# Tuning a minibinder against a Bifidobacterium DUF2442 protein

The target is a DUF2442 domain-containing protein from Bifidobacterium, possibly a single domain of it. Its site combines an exposed strand edge with a neighboring hairpin. The binder, 64 residues long, meets it with a helix, a loop and a strand.

Target sequence: MPDISLNCTRLDSNVIEIEFDDGLLHYRLNLSSNAAHTLLTLIDSVLKEPSANKLERIEDLRFDVWDDGGNRYGIRVSNHGASITGRVSAIELDTFADKLEQFEFGVQTGVGLSKPEE

Starting binder: PIDLVELFAYIERVLAERGNKLNPNEYPWRIEVRREGGLTVVTFRDPDGNTTIIVRVPFPPPAQ

The predicted pose of the binder on its target:
Amino acid sequence: MPDISLNCTRLDSNVIEIEFDDGLLHYRLNLSSNAAHTLLTLIDSVLKEPSANKLERIEDLRFDVWDDGGNRYGIRVSNHGASITGRVSAIELDTFADKLEQFEFGVQTGVGLSKPEE
Amino acid sequence: PIDLVELFAYIERVLAERGNKLNPNEYPWRIEVRREGGLTVVTFRDPDGNTTIIVRVPFPPPAQ
């Protein structure tokens, strides 16, 4: 199982792009803010619970996150007969979760009205 | 010219060795093929634009 890099970027107020890269395959997908929140919750749950295995289906996507031992975590994202599986450090996973959380602020803060952050 | 049947078979095999999976026949991906140095870059794009998969492989394989 290869090591992967994770990244995410806000494309607009309601769309977050996430990227998974193992050096050979680059998987890029757009998530709604609600889907990104679900993914964040999944990751936080696994980071908080020792030896937890968590699986979540989000739209047509399937995310698997698990504690792989040795302060490492496994991630798999699957859709439409394509999947990427890889391993990340706890620091890398926590950094990714922090980025998701930062993007979530612009959607969920305040009185529920969307407002450009710039 | 690149033999697309051979190319996709190669990609499938290389990904499977790494525990990854890609079956281009399971979904109507928009597929683009280009050369980038010694590599062939294949882009699979979801028709509604939400998913992009990029695979970079040394194909055709280097001559022995």

Nothing here was synthesized or tested, and all structures and binding effects are predictions. Each candidate is built from and compared with the template, the best design so far. Replacements are always in the binder and carry forward only where stated.

## The loop and the paired strand

The first candidate has K to E at position 21 and L to S at position 22, both in the loop. The backbone of K21 hydrogen-bonds to target S83, while L22 grazes target G81 and A82. Carrying both, the binder is predicted to bind far worse than the template. No reliable bound arrangement emerges, and either the charge reversal or the lost hydrophobic side chain could be responsible.

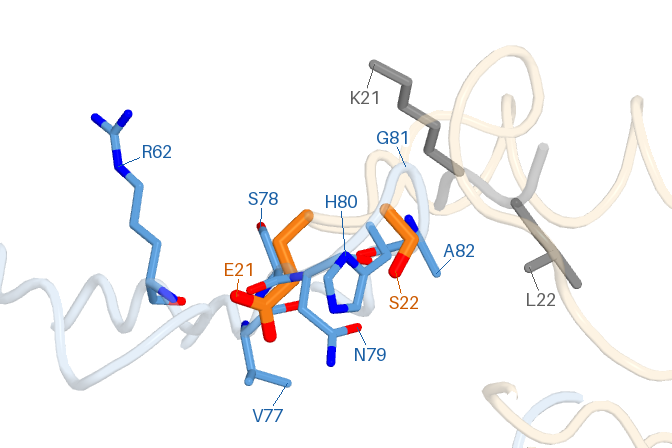
K to E at position 21 and L to S at position 22, overlaid on the template's pose near target H80, G81 and A82, with old side chains gray, new ones orange and target residues blue. In every panel, a dashed line is a polar contact in that particular model; the description keeps to bonds found in a majority of the models.

Next come E to Q at position 26 and N to E at position 50. E26 rests on target G81, and N50, just before the binder's third strand, pairs backbones with target N30. The prediction is impaired binding. Q26 finds no lasting contact, and backbone bonds to target N30 and L24 disappear. Nearby target E59 and D60 may repel E50, though its effect is not isolated.

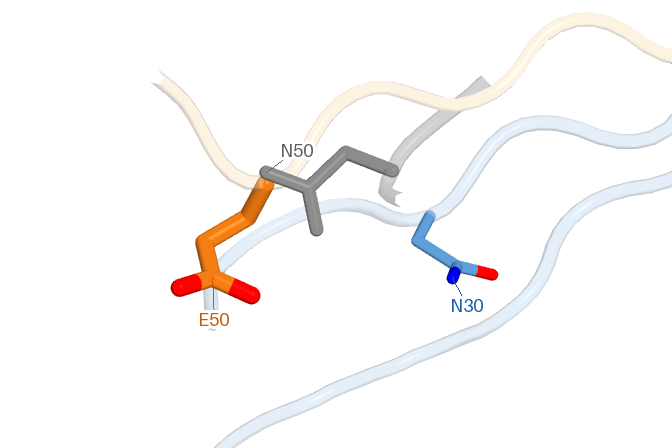
N to E at position 50, beside target N30.

Another candidate combines N to S at position 50 with V to M at position 57. N50 bonds to target N30, and V57, in the strand, brushes target L24. The modeled interaction keeps about the template's strength. S50 preserves the backbone bond, which needs no particular side chain, and M57 leans on target L24 as binder L15 leaves it.

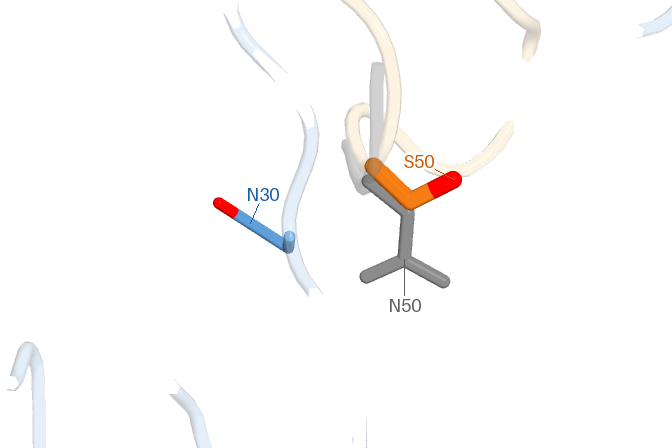
N to S at position 50, beside target N30.

L to N at position 22 comes with R to M at position 56. L22 lies lightly against target G81 and A82, and R56 pairs backbones with target L24. Predicted binding deteriorates sharply, leaving no trustworthy pose. Methionine could make the same backbone bond, so suspicion falls on polarity at 22 or the lost charge at 56.

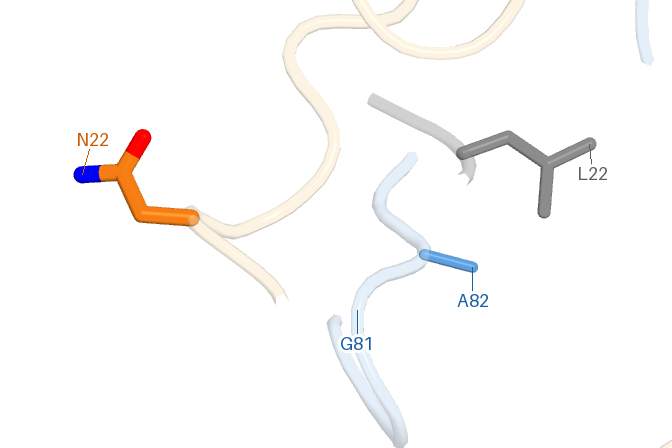
L to N at position 22, overlaid on the template's pose near target G81 and A82.

N to R at position 50 alone replaces the backbone partner of target N30. The predicted affinity comes out about even with the template's. R50 keeps that bond and adds salt bridges to target E59 and D60. Exposed ion pairs often yield little, since they compete with water.

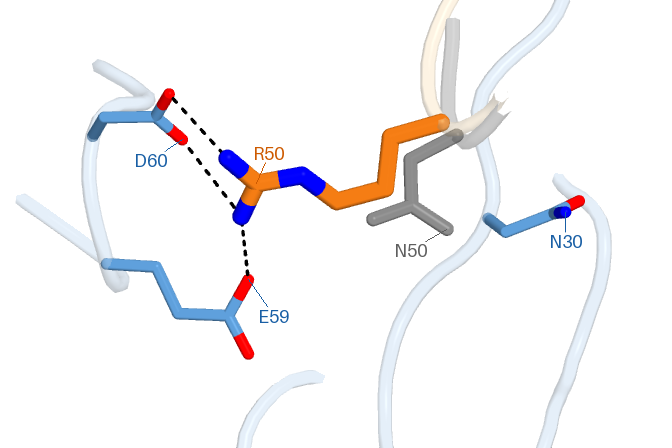
N to R at position 50, with target N30, E59 and D60.

## The helix end and the loop along the hairpin

R to I at position 18 joins E to S at position 26. R18, in the helix, makes a salt bridge and hydrogen bond to target D22 and lies against target L24, while E26 touches target G81. When the pair is modeled, the complex is severely destabilized and has no dependable pose. Isoleucine cannot supply arginine's polar bonds, a plausible cause, though S26 may contribute.

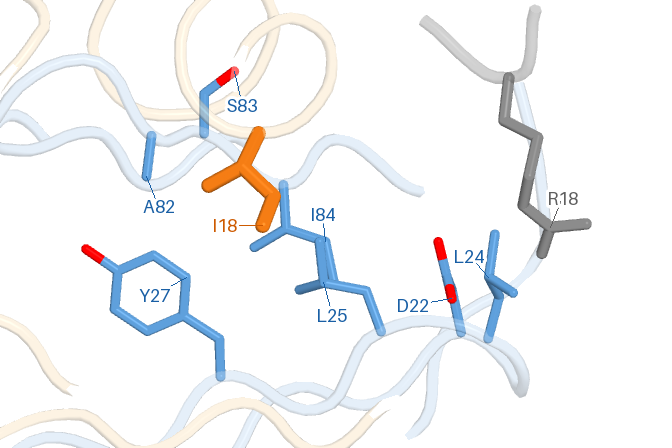
R to I at position 18, overlaid on the template's pose near target D22, L24 and L25.

P to V at position 24 changes a loop residue with no persistent target contact. Carrying it, the binder is predicted to bind better, and this candidate becomes the template. V24 also stays clear of the target, but binder N23 gains a hydrogen bond to the backbone of target H80, and binder N23 and Y27 settle against target G81. Contacts from binder L15 to target L24 and binder N20 to target D22 lapse. Removing proline's ring probably lets the loop fit more closely.

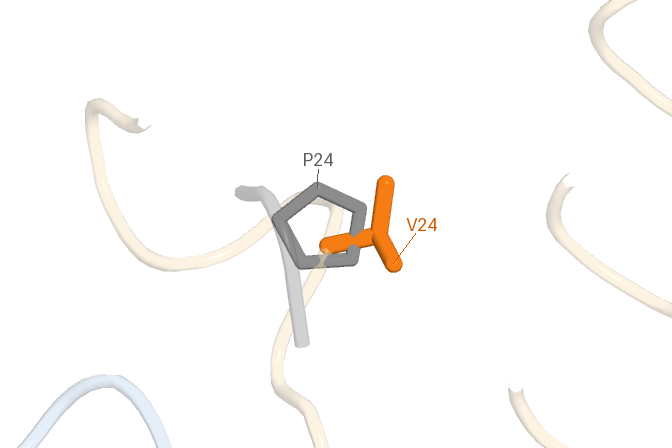
P to V at position 24, with no target residue close enough to draw.

The following candidate has R to N at position 18 and K to D at position 21. R18 holds target D22, and K21 pairs with target S83. The model indicates impaired binding. D21 gains a salt bridge to target R76 and bonds further to S83, but N18 no longer reaches D22, and the loop's new contacts vanish. These losses apparently outweigh the gains.

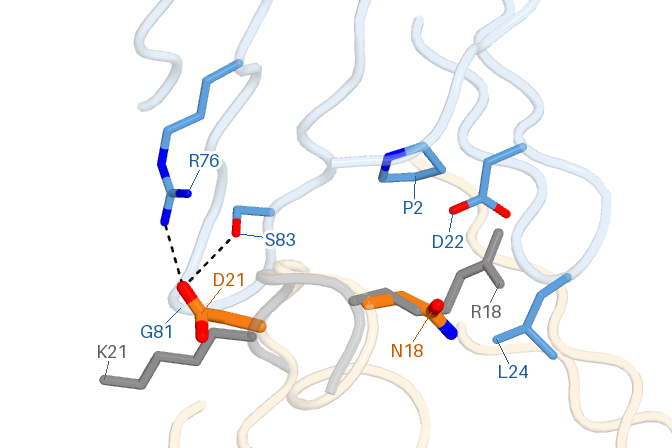
R to N at position 18 and K to D at position 21, with target D22, L24, R76 and S83.

N to D at position 23 alters a residue that bonds to the backbones of target H80 and G81 and nestles against G81. The modeled interaction loses strength against the template. D23 retains the G81 backbone bond but loses the H80 bond, and binder Y27 and W29 leave G81. Asparagine's amide can donate a hydrogen bond and aspartate's carboxylate cannot, which likely matters here.

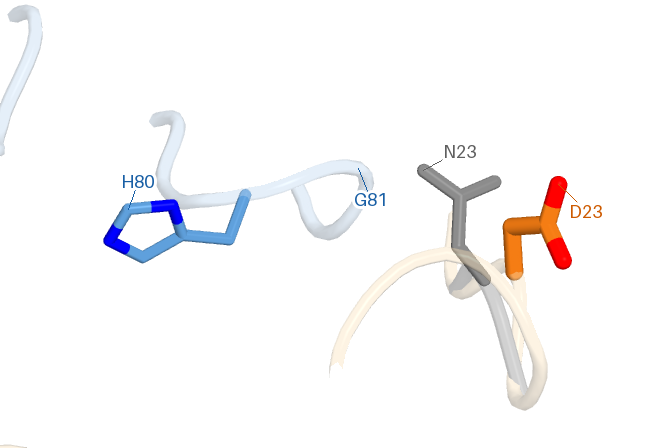
N to D at position 23, beside target H80 and G81.

L to W at position 15 accompanies N to S at position 23. L15, in the helix, contacts target L25, and N23 grips target H80 and G81. Predicted binding deteriorates greatly. W15 keeps L25 and bonds to the backbone of target S83, but S23 misses H80 and binder I53 loses target L25. Serine may be too short, or tryptophan may crowd the hydrophobic patch.

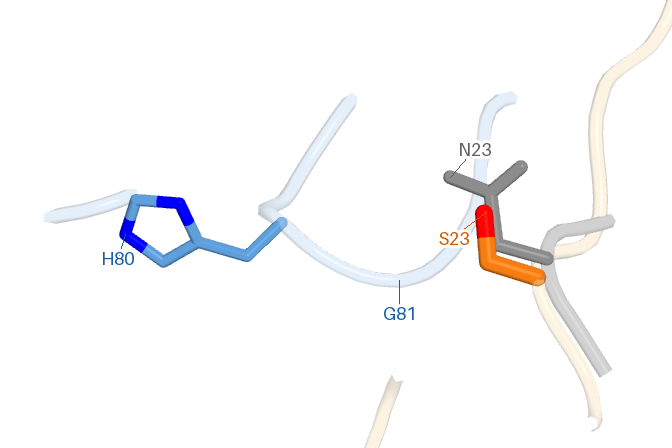
N to S at position 23, beside target H80 and G81.

Then come V to I at position 14 and L to K at position 22. V14, in the helix, sits on target L24, and L22 skims target G81 and A82. The predicted affinity comes out far behind the template's. I14 keeps its contact and K22 presses on A82, yet binder N23 lets go of target H80 and G81. Lysine may disturb the loop, although I14 is not ruled out.

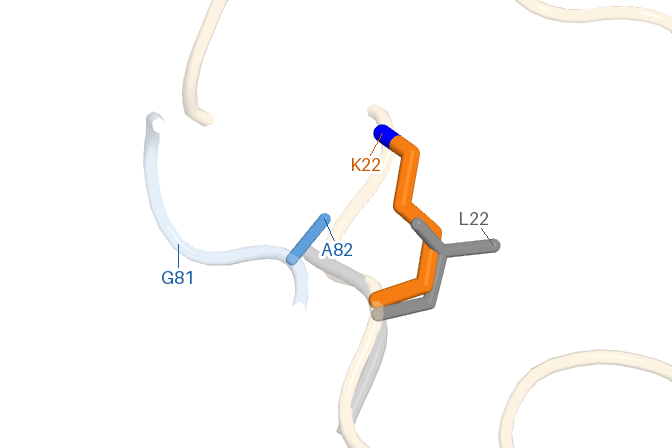
L to K at position 22, near target G81 and A82.

## The strand's hydrophobic face and the adjoining loops

I to L at position 53 changes a strand residue seated on target L25 and Y27. When it is modeled, the complex is essentially unaffected. L53 keeps both contacts and also reaches target I84, suggesting that the patch accepts either hydrophobic shape.

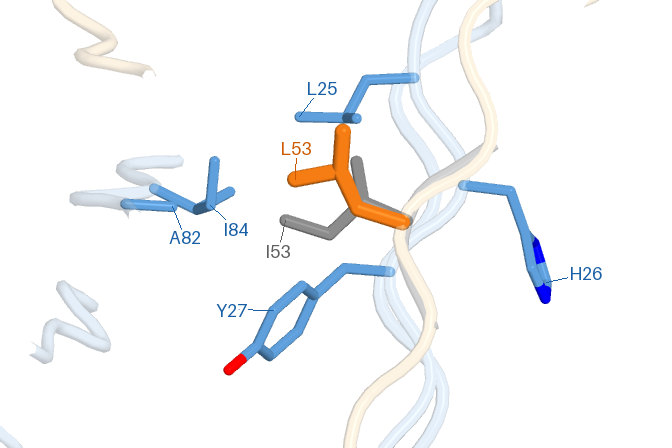
I to L at position 53, with target L25, Y27 and I84.

L to P at position 22 replaces the leucine that grazes target G81 and A82. Carrying it, the binder is predicted to bind far worse. P22 only brushes A82, binder N23 loses its backbone bond to G81, and binder Y27 and W29 lift away from G81. Proline's constrained backbone probably misshapes the loop.

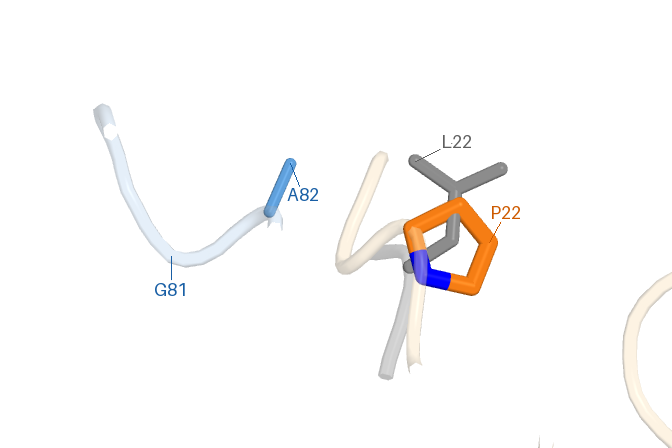
L to P at position 22, near target G81 and A82.

L to V at position 22 is combined with N to R at position 50. L22 lightly touches target G81 and A82, while N50 bonds to and rests on target N30. The prediction is improved binding, so both replacements enter the template. V22 additionally grazes target I84, and binder W29 bonds to the backbone of target G81. R50 lies across target L29 and N30 and forms salt bridges to E59 and D60. R50 alone made no clear difference on the earlier template, so the gain may come from valine or from the combination.

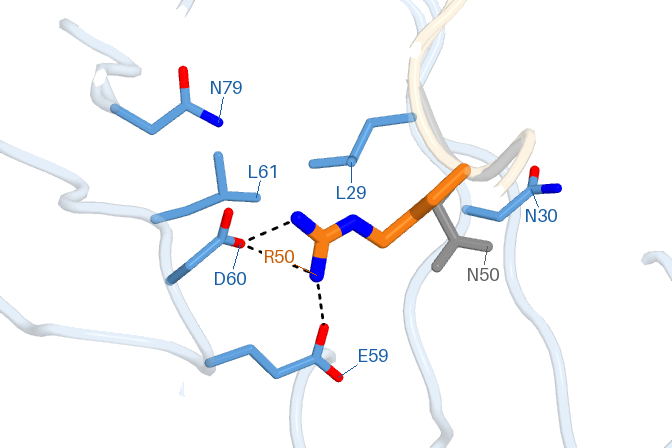
N to R at position 50, with target L29, N30, E59 and D60.

V to K at position 22 comes with I to L at position 54. V22 skirts the target hairpin, and I54 pairs backbones with target H26. The modeled interaction loses much of the template's strength. L54 keeps its bond and adds contact with H26, but K22 has no stable partner, and binder N23, Y27 and W29 each lose a hairpin contact. As before, lysine is suspect but not isolated.

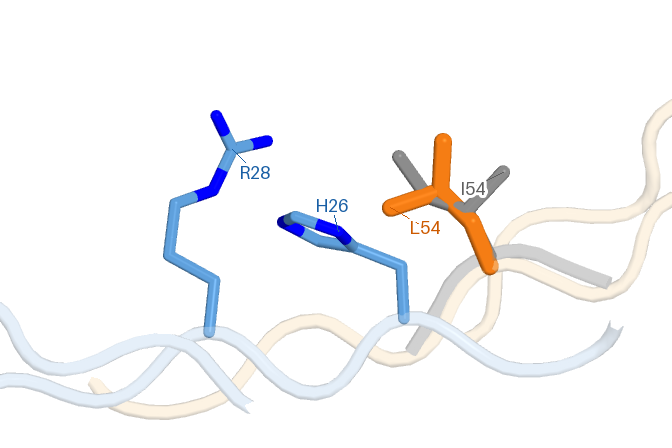
I to L at position 54, beside target H26 and R28.

I to E at position 53 replaces the side chain covering target L25 and Y27. Predicted binding deteriorates steeply. E53 retains only Y27, and binder V55 also loses target L25. Placing a carboxylate against a hydrophobic patch probably costs hydration with little return.

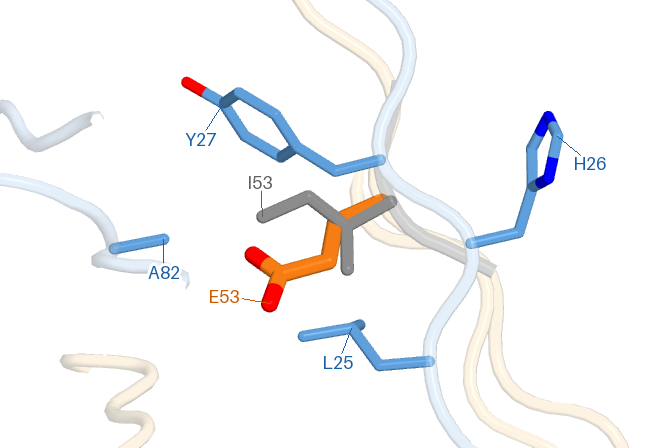
I to E at position 53, with target L25 and Y27.

N to D at position 20 is paired with I to T at position 53. N20 contacts target I84 and bonds to the backbone of target T85, while I53 covers target L25 and Y27. The predicted affinity comes out behind the template's. D20 adds a bond to T85 but sits near the like charge of target D22, and the smaller T53 only skims the patch. Either could explain the decline.

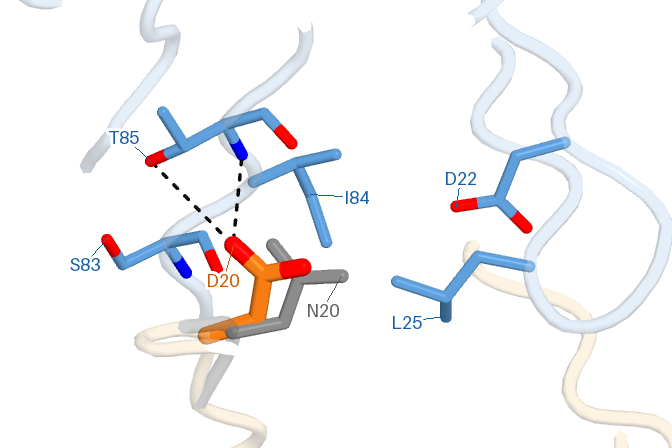
N to D at position 20, with target D22, I84 and T85.

## What this target wants

The best design carries L to V at position 22, P to V at position 24 and N to R at position 50. It is predicted to bind far better than the starting binder, through a confidently modeled interface.

Final binder: PIDLVELFAYIERVLAERGNKVNVNEYPWRIEVRREGGLTVVTFRDPDGRTTIIVRVPFPPPAQ

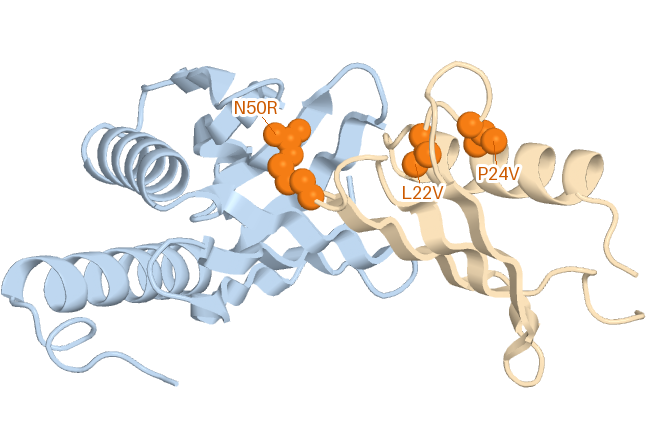
The final complex, with the target pale blue, the binder pale orange and side chains that differ from the start as orange spheres.

The predictions favor a strand whose backbone, at binder positions 50, 52, 54 and 56, pairs with target N30, R28, H26 and L24. Hydrophobic side chains at binder 14, 15, 53 and 55 cover target L24, L25 and Y27, with isoleucine or leucine suiting 53. Arginine at 18 complements target D22. Arginine at 50 reaches target E59 and D60, though it shows no clear benefit alone.

Along the hairpin, the predictions favor binder N20 and K21 against target S83 to T85, with binder N23, Y27 and W29 gathered around target H80 and G81. Valines at 22 and 24 appear to support that loop while making little or no contact themselves.

The clearest things to avoid are proline at 22, aspartate at 23 and glutamate at 53. Paired replacements also caution against polar or charged residues at 22, losing arginine at 18, and acids at 20, 21 or 50. Added contacts alone do not ensure better predicted binding, especially when the loop loses its hold.